# Shaping a nanobody against a Fibrobacter GIY-YIG protein

The starting design is a nanobody modelled against the strands and neighbouring helices of a GIY-YIG domain-containing protein from Fibrobacter. All structures and outcomes here are computed, not measured.

Target: MPHFVYMLRCAGNRIYTGYAVDVEARFEQHKSGKGAKFTKAFPPQCILRQFELNSHEEALRLEARIKKLPRPQKEMLAAGDEALAAELLAGLGETLEESRARKRREKRKNITSHDD

Starting nanobody: QVQLQESGGGLVQPGGSLRLSCAASGFTIESYQMYWVRQAPEKGLEWVSTIDPSTGRAYYKDSVKGRFTVSRDNAKNTLYLQMNSLKPEDAAQYYCARALVFAGFRIKPDYRGQGTQVTVSS

Here is the predicted structure of the unmutated complex.
């Protein structure tokens, strides 16, 4: 069963990020007013980008990462930027413990280098 | 049924120009972000350009900025890629694509056409 994270252009030049197993069916729900509170307030205009993940957990992690992005990065991601997508996809399959260990190593690097 | 058909490829010398067309049927290009992607021999699909149908904003891979222009004609349901100042590294099979999907680290369009070949030789 495929798991998708998708991005929509919505009214007022807004970007909505969501999860679905069938993005086109979900998009139609948004268009008919049966979707999210956000898309009821700001009707969807088009599908921007989709990400296919192997599991619901990976999809939820990616959705959260995308929602935290600053607007310029959301725009570049939605447009097709490969480098930003690769960064966001990295580590999605990690166990919780592996993710915590990686973040501790990254925190130590940032203390010494100040690079993101 | 969704169909995309690319055309306009050919053989040009370095510095030359080509205009690619992508005729869409089975959906309206206004409802989807449309992409140009390309594939050189023994390489994976590479993102080239995007047009956001709602805002009209165009985006380009850095290596083609200032040389390529994506555009569309909604009445004809057709996407275009004007390619100027072509370089040998631009040689590839070019595809238009709808709703670009990342499966792992690879690009996987939900639909694409057969592609059109662009060859640049000195």
């Amino acid at each position: 069963m495929p798991h998708f994270v998708y991005m929509l252009r919505c009214a007022g030049n807004r970007i909505y990020t969501g999860y679905a197993v069938d993005v086109e069916a979900r998009f139609e729900q948004h268009k008919s007013g049966k979707g999210a509170k956000f898309t009821k307030a700001f009707p969807p205009q088009c599908i921007l980008r989709q990400f296919e993940l192997n599991s619901h957990e990976e999809a939820l992690r990616l959705e959260a990462r995308i929602k935290k992005l600053p607007r310029p990065q959301k725009e570049m991601l939605a447009a097709g930027d490969e480098a930003l997508a690769a960064e966001l996809l990295a580590g999605l399959g990690e166990t919780l413990e592996e993710s915590r260990a990686r973040k501790r190593r990254e925190k130590r690097k940032n203390i010494t280098s100040h690079d993101d | 049924q969704v169909q995309l058909q690319e055309s306009g490829g050919g053989l040009v010398q370095p510095g030359g120009s080509l205009r690619l067309s992508c005729a869409a049927s089975g959906f309206t290009i206004e409802s989807y972000q449309m992409y140009w992607v390309r594939q050189a021999p023994e390489k994976g699909l590479e993102w080239v350009s995007t047009i956001d149908p709602s805002t009209g904003r165009a985006y380009y891979k850095d290596s083609v900025k200032g040389r390529f222009t994506v555009s569309r004609d909604n009445a004809k349901n057709t996407l275009y890629l004007q390619m100027n100042s072509l370089k040998p590294e631009d040689a590839a099979q070019y595809y238009c694509a709808r709703a670009l999907v990342f499966a792992g680290f690879r690009i996987k369009p939900d639909y694409r056409g057969q592609g059109t070949q662009v060859t640049v030789s000195s």

CDR1 pairs its backbone with target I47, and CDR3 does likewise with target Q50 and E52. Binder F102 and F105 lean against a helix, while binder D52 and R98 form salt bridges with target R9 and E24, respectively.

## Y32W+I107S

What happens when a CDR1 ring grows and a CDR3 side chain turns polar? The calculation strongly favors this variant, which becomes the current lead. W32 trades tyrosine's hydrogen bond to target E24 for packing and still touches target I47. S107 hydrogen-bonds to target E82, plausibly suiting that carboxylate better than isoleucine does, though either substitution could supply the gain.

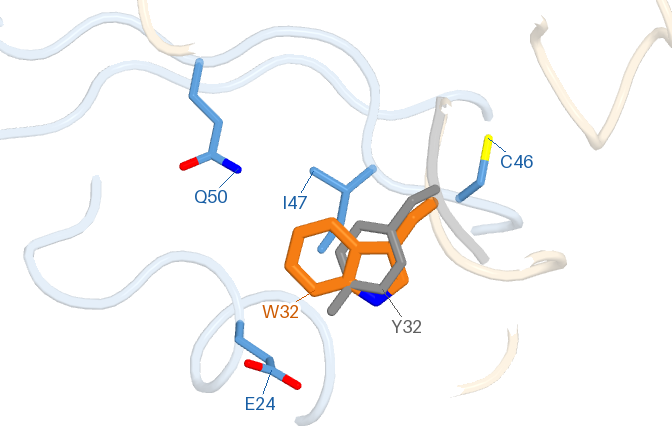
Y32W, with the old side chain gray, the new one orange, and target E24, C46, I47 and Q50 blue. Throughout, dashed lines are the polar contacts of just the one model drawn; the discussion ignores those that don't recur across predictions.

## P53H+L100N

How do polar replacements for proline and leucine fare? They are predicted to be deleterious. N100 hydrogen-bonds to target R49, which leucine only grazes, but H53 loses proline's contact with target C46, and binder V101 leaves target F4. The lost packing may outweigh the new bonding.

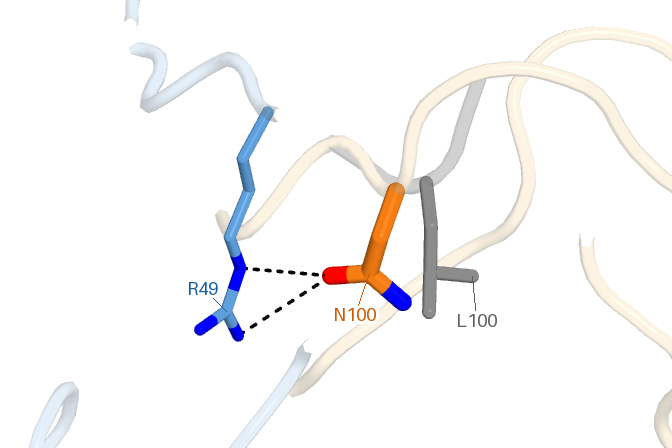
L100N beside target R49.

## E30D+S54N

What about a shorter acid and a new amide? The calculation disfavors them. N54 adds contact with target R9, but binder T55 loses it, and D30 makes no lasting contact. Binder S31 also loses its backbone bond to target I47, possibly loosening the strand pairing.

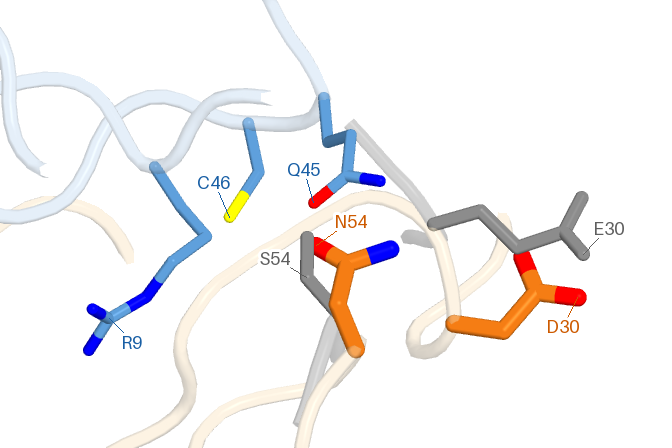
S54N and E30D near target R9, Q45 and C46.

## Y35R+L100T

Does the interface suit arginine and threonine here? The variant is predicted to bind much more weakly. T100 pairs with the backbone of target Q50, but R35 gives up tyrosine's hydrogen bond to the target L48 backbone, perhaps leaving a charge without a partner.

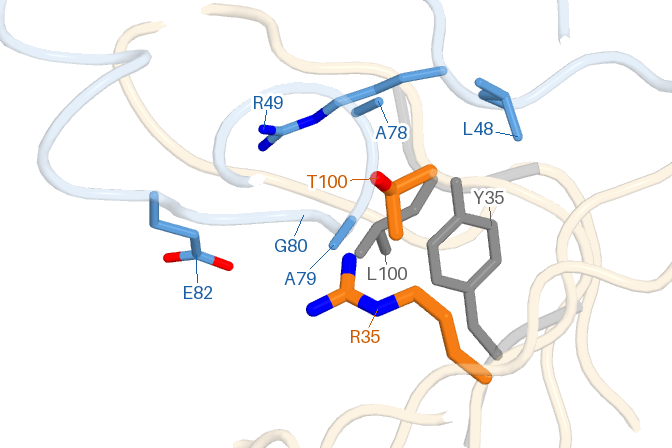
Y35R and L100T with target L48, R49 and G80.

## D52T+Y59D

Can CDR2 carry its acid at another position? The pair is strongly disfavored, and the nanobody cannot be placed reliably. In the current lead, D52 bridges to target R9 and Y59 covers target A79, so either loss could matter.

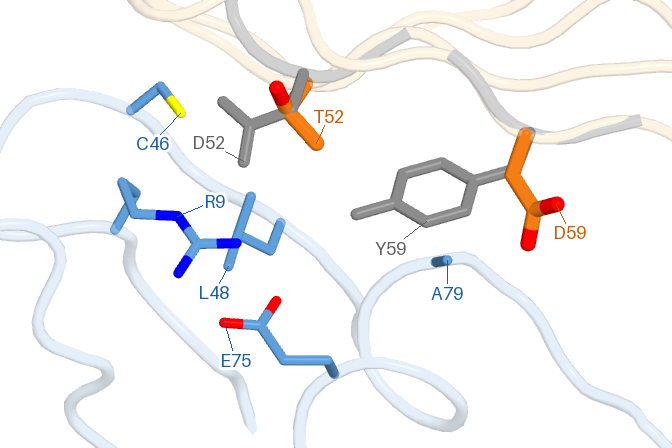
D52T and Y59D laid onto the earlier pose, near target R9, E75 and A79.

## Q33W+R98N

What follows from enlarging one side chain and neutralizing another? The predicted effect is severely deleterious, with no dependable binding geometry. Tryptophan may crowd the space Q33 occupies between target L48 and A78, and asparagine cannot reproduce R98's salt bridge to target E24.

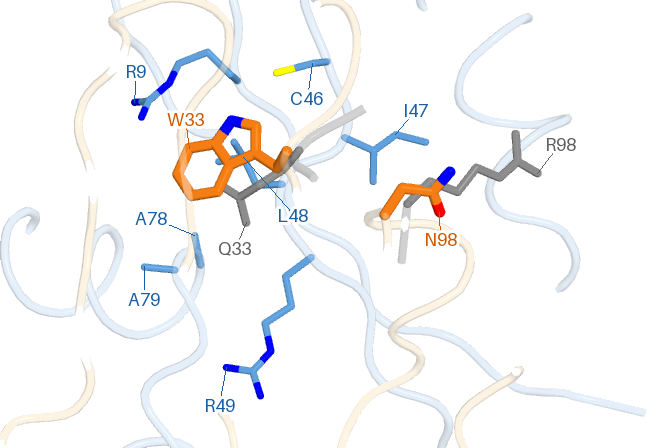
Q33W and R98N with target I47, L48 and A78.

## P53W+S107N

How does tryptophan in CDR2 combine with asparagine in CDR3? The result is predicted to be about neutral, so the current lead stays. N107 adds hydrogen bonds to target R49 and the G80 backbone, while W53 loses contact with target C46. These effects may cancel.

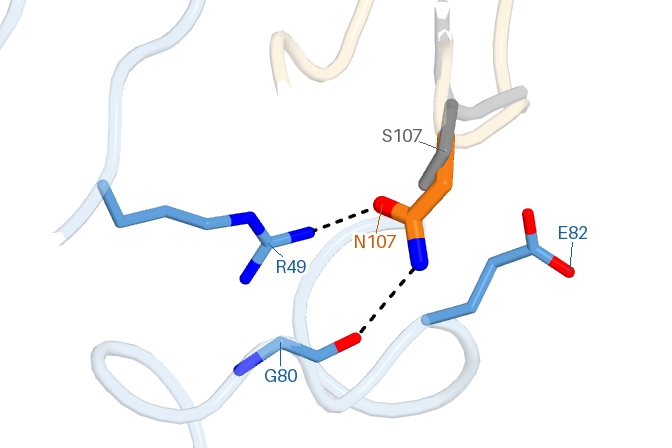
S107N among target R49, G80 and E82.

## Q33E+T50W

Is there a place for an acid and a large ring near target A78 and A79? The calculation heavily disfavors the variant and leaves its placement uncertain. Binder Q33 and T50 hydrogen-bond to the backbone there. Charged glutamate lacks glutamine's donor group, and tryptophan may be too bulky.

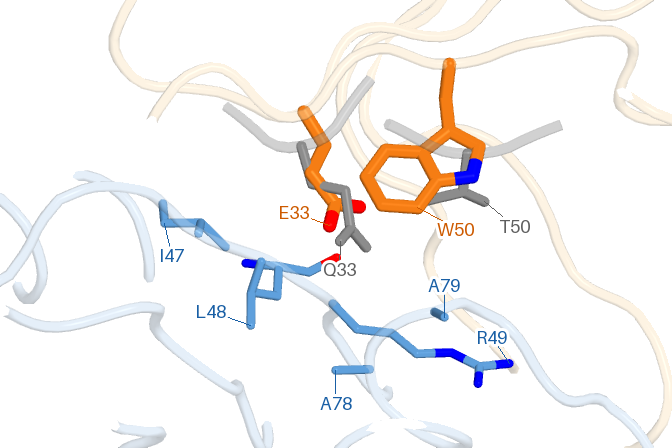
Q33E and T50W near target L48, A78 and A79.

## R57Y+Y59V

What if CDR2 sheds a positive charge and gains a valine? This variant is predicted to bind more tightly and becomes the current lead. Replacing R57 sacrifices a salt bridge with target E75 but removes a like charge near target R9, while V59 still touches target A79. Relief of repulsion is plausible, although neither substitution is tested alone.

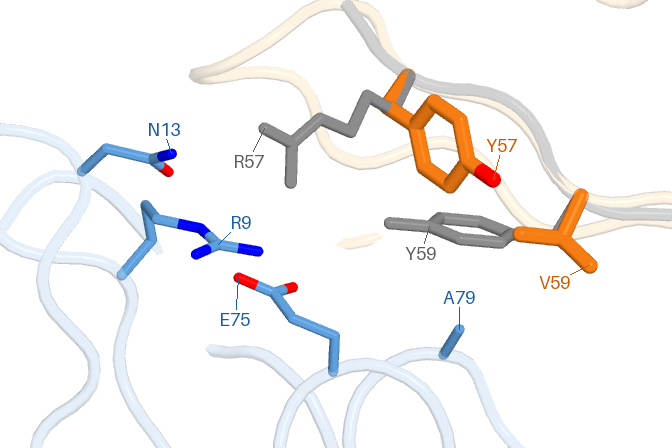
R57Y and Y59V with target R9, E75 and A79.

## L100N+F102Y

Can CDR3 take an extra amide and hydroxyl? Much weaker binding is predicted. N100 hydrogen-bonds to target E82, but Y102 retains only target L89, losing the backbone pairing with target Q50 and E52 and the surrounding packing. The loop appears to slip from its seat.

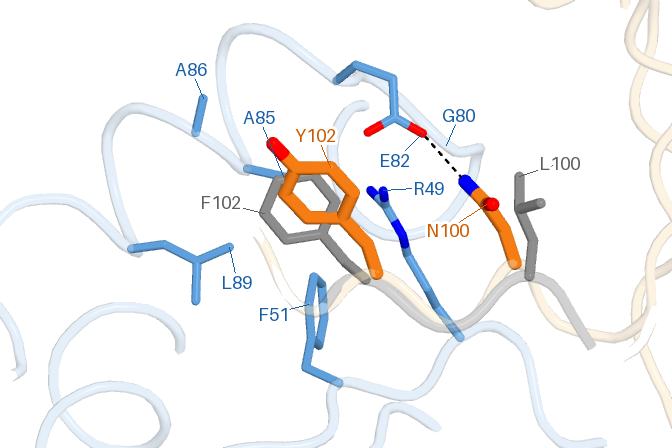
F102Y and L100N near target F51, E82 and L89.

## Q33L+F102W

What do leucine and a larger aromatic ring bring? They are strongly disfavored. W102 preserves phenylalanine's contacts and adds a hydrogen bond to target E82. However, L33 cannot bond to the target A78 backbone as glutamine does, and CDR2 loses packing against target R9, C46 and A79, which may explain the cost.

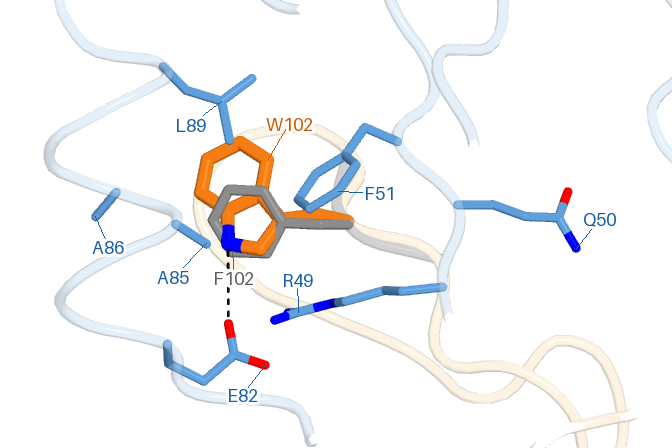
F102W among target F51, E82, A85 and L89.

## L100N+A103S

How does the same asparagine fare alongside a serine? The pair is predicted to be deleterious. N100 and S103 hydrogen-bond to target R49 and E52, respectively, yet binder V101 comes away from target F51 and E52. The polar gains seem insufficient to repay that packing.

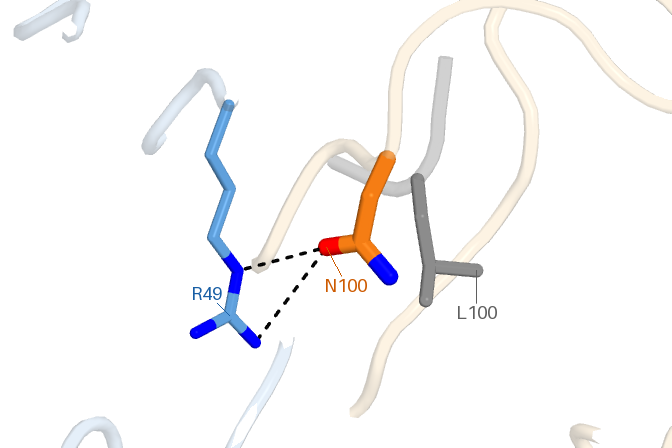
L100N next to target R49.

## L100N+V101I

And alongside a slightly larger neighbour? The calculation disfavors this by a wide margin. N100 again bonds to target R49, but I101 only skims the strand, and binder F105 loses target A86, L89 and A90. Together the substitutions may displace the loop.

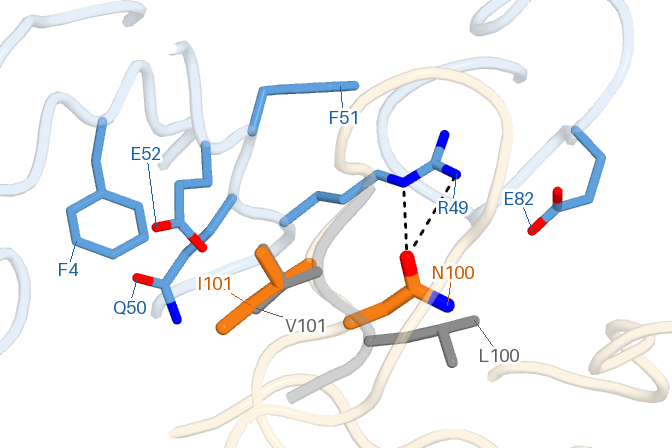
V101I and L100N with target R49, Q50, F51 and E52.

## F102Y+F105Y

What if both phenylalanines gain hydroxyls? Predicted binding is essentially unchanged, and the current lead stays. Y102 keeps its backbone pairing and packing here, so tyrosine itself can fit. Y105 loses its packing against the target helix, and the contacts do not explain why this costs so little.

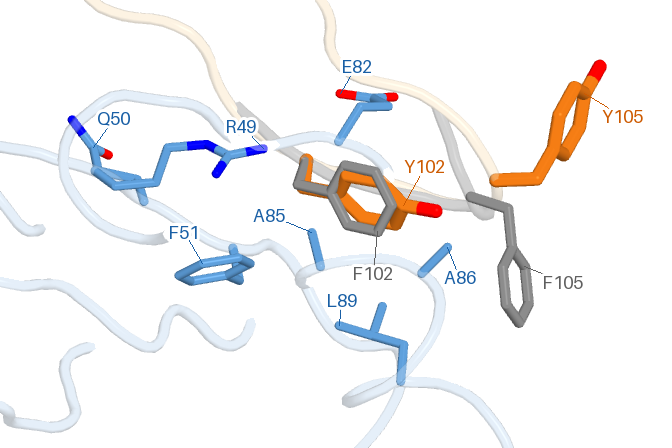
F102Y and F105Y near target F51, E82, A86 and L89.

## D52Y+V101A

Can CDR2 gain bulk while CDR3 loses some? The combination is predicted to be highly deleterious, and no trustworthy arrangement emerges. Tyrosine removes the charge that pairs with target R9, while alanine probably covers less of the target strand than valine.

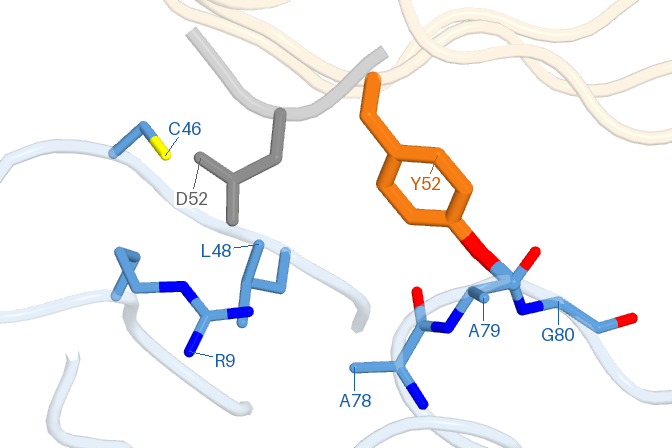
D52Y with target R9, C46 and L48.

## T50Y+V59M

How do larger side chains do around target A79? The variant is expected to bind far more weakly. Y50 still touches that alanine but loses threonine's hydrogen bond to its backbone, and M59 finds no stable contact. Binder F105 also loses helix packing, suggesting a wider shift.

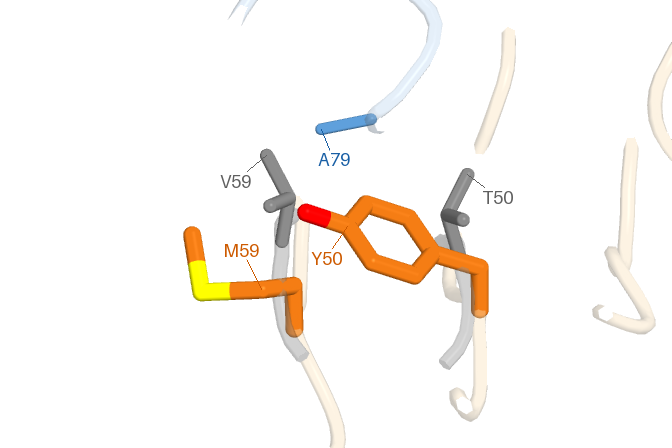
T50Y and V59M around target A79.

## V101G+F102Y

What does glycine do next to a tyrosine? The calculation strongly disfavors the pair. G101 loses valine's hold on the target strand, and Y102 keeps only target L89. Since tyrosine fits in another variant, the missing valine and added flexibility are likely contributors.

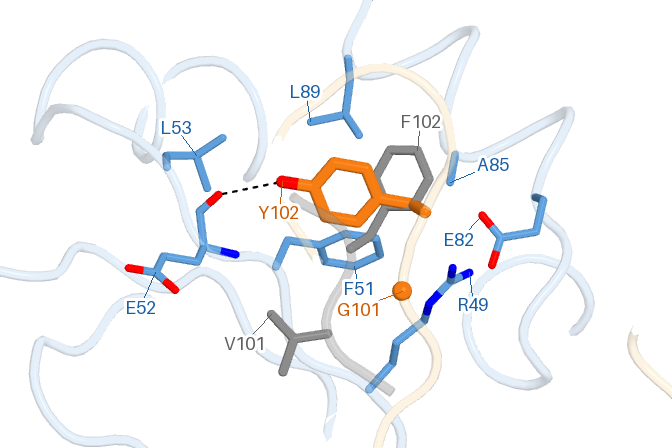
F102Y and V101G near target F51, E52 and L89.

## Y35D+S54T

What comes of an acid in CDR1 and an extra methyl in CDR2? Weaker binding is predicted. D35 forms a salt bridge with target R49, and T54 keeps serine's contacts. Meanwhile binder L100 loses its backbone bond to that arginine, and binder V101 and F102 lose some packing, perhaps outweighing the bridge.

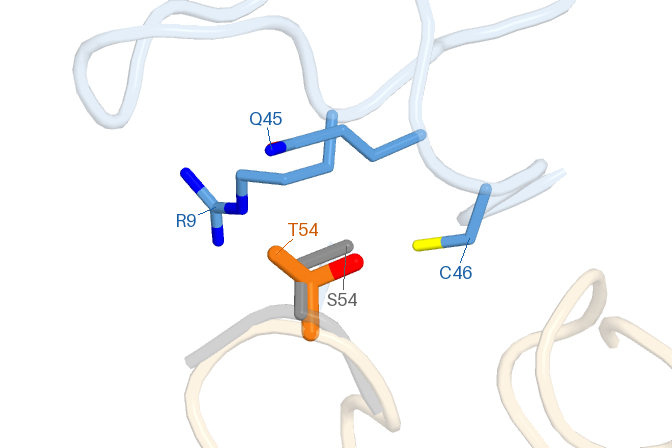
S54T beside target R9, Q45 and C46.

## E30P+S31T

Does a stiffer CDR1 make a difference? It is disfavored by the calculation. P30 stays peripheral, and T31 keeps serine's contacts with target F27 and I47. Binder L100 loses its bond to target R49, but the local contacts offer no explanation.

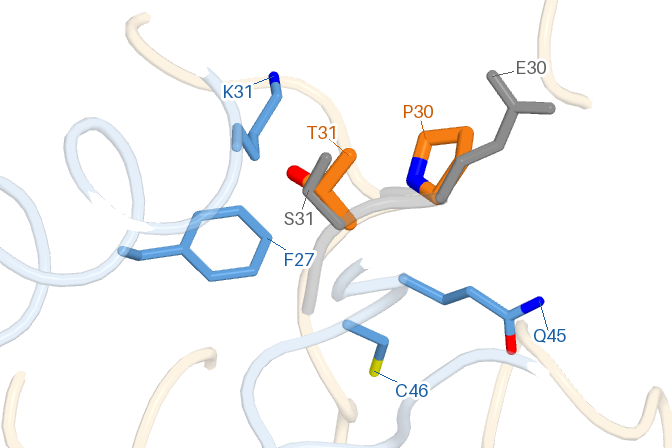
S31T and E30P with target F27, K31, Q45 and C46.

## What this target wants from a binder

The best design carries Y32W+R57Y+Y59V+I107S. It has a confidently modelled interface and is predicted to bind much more tightly than the start.

Final nanobody: QVQLQESGGGLVQPGGSLRLSCAASGFTIESWQMYWVRQAPEKGLEWVSTIDPSTGYAVYKDSVKGRFTVSRDNAKNTLYLQMNSLKPEDAAQYYCARALVFAGFRSKPDYRGQGTQVTVSS

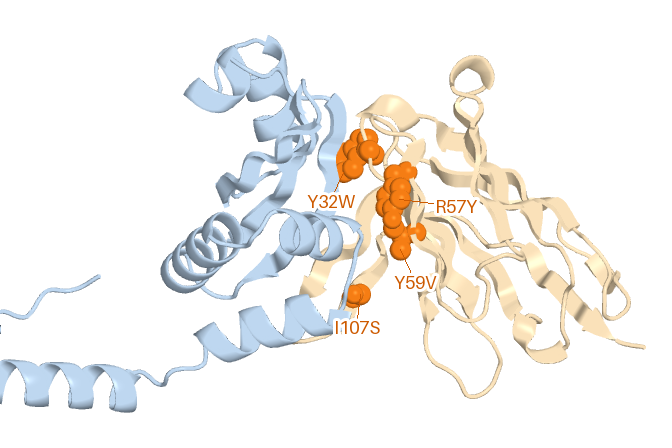
The final complex, with the target pale blue, the binder pale orange, and side chains that differ from the start as orange spheres.

The predictions favor backbone pairing with the target strand through binder S31, Q33 and F102, supported by valine at 101 and an aromatic ring at 102 against target F51 and the adjacent helix. They also favor keeping binder Q33 and T50 as hydrogen-bond partners for the backbone of target A78 and A79, and binder D52 and R98 opposite target R9 and E24.

The computed gains come from a large ring at binder position 32 together with a small polar residue at 107, and from an uncharged 57 together with a compact hydrophobic 59. Because the substitutions come in pairs, individual preferences remain inferences. The predictions argue against bulky rings at binder positions 33, 50 and 52, charges at 35, and new polar contacts that come at the expense of CDR3 packing.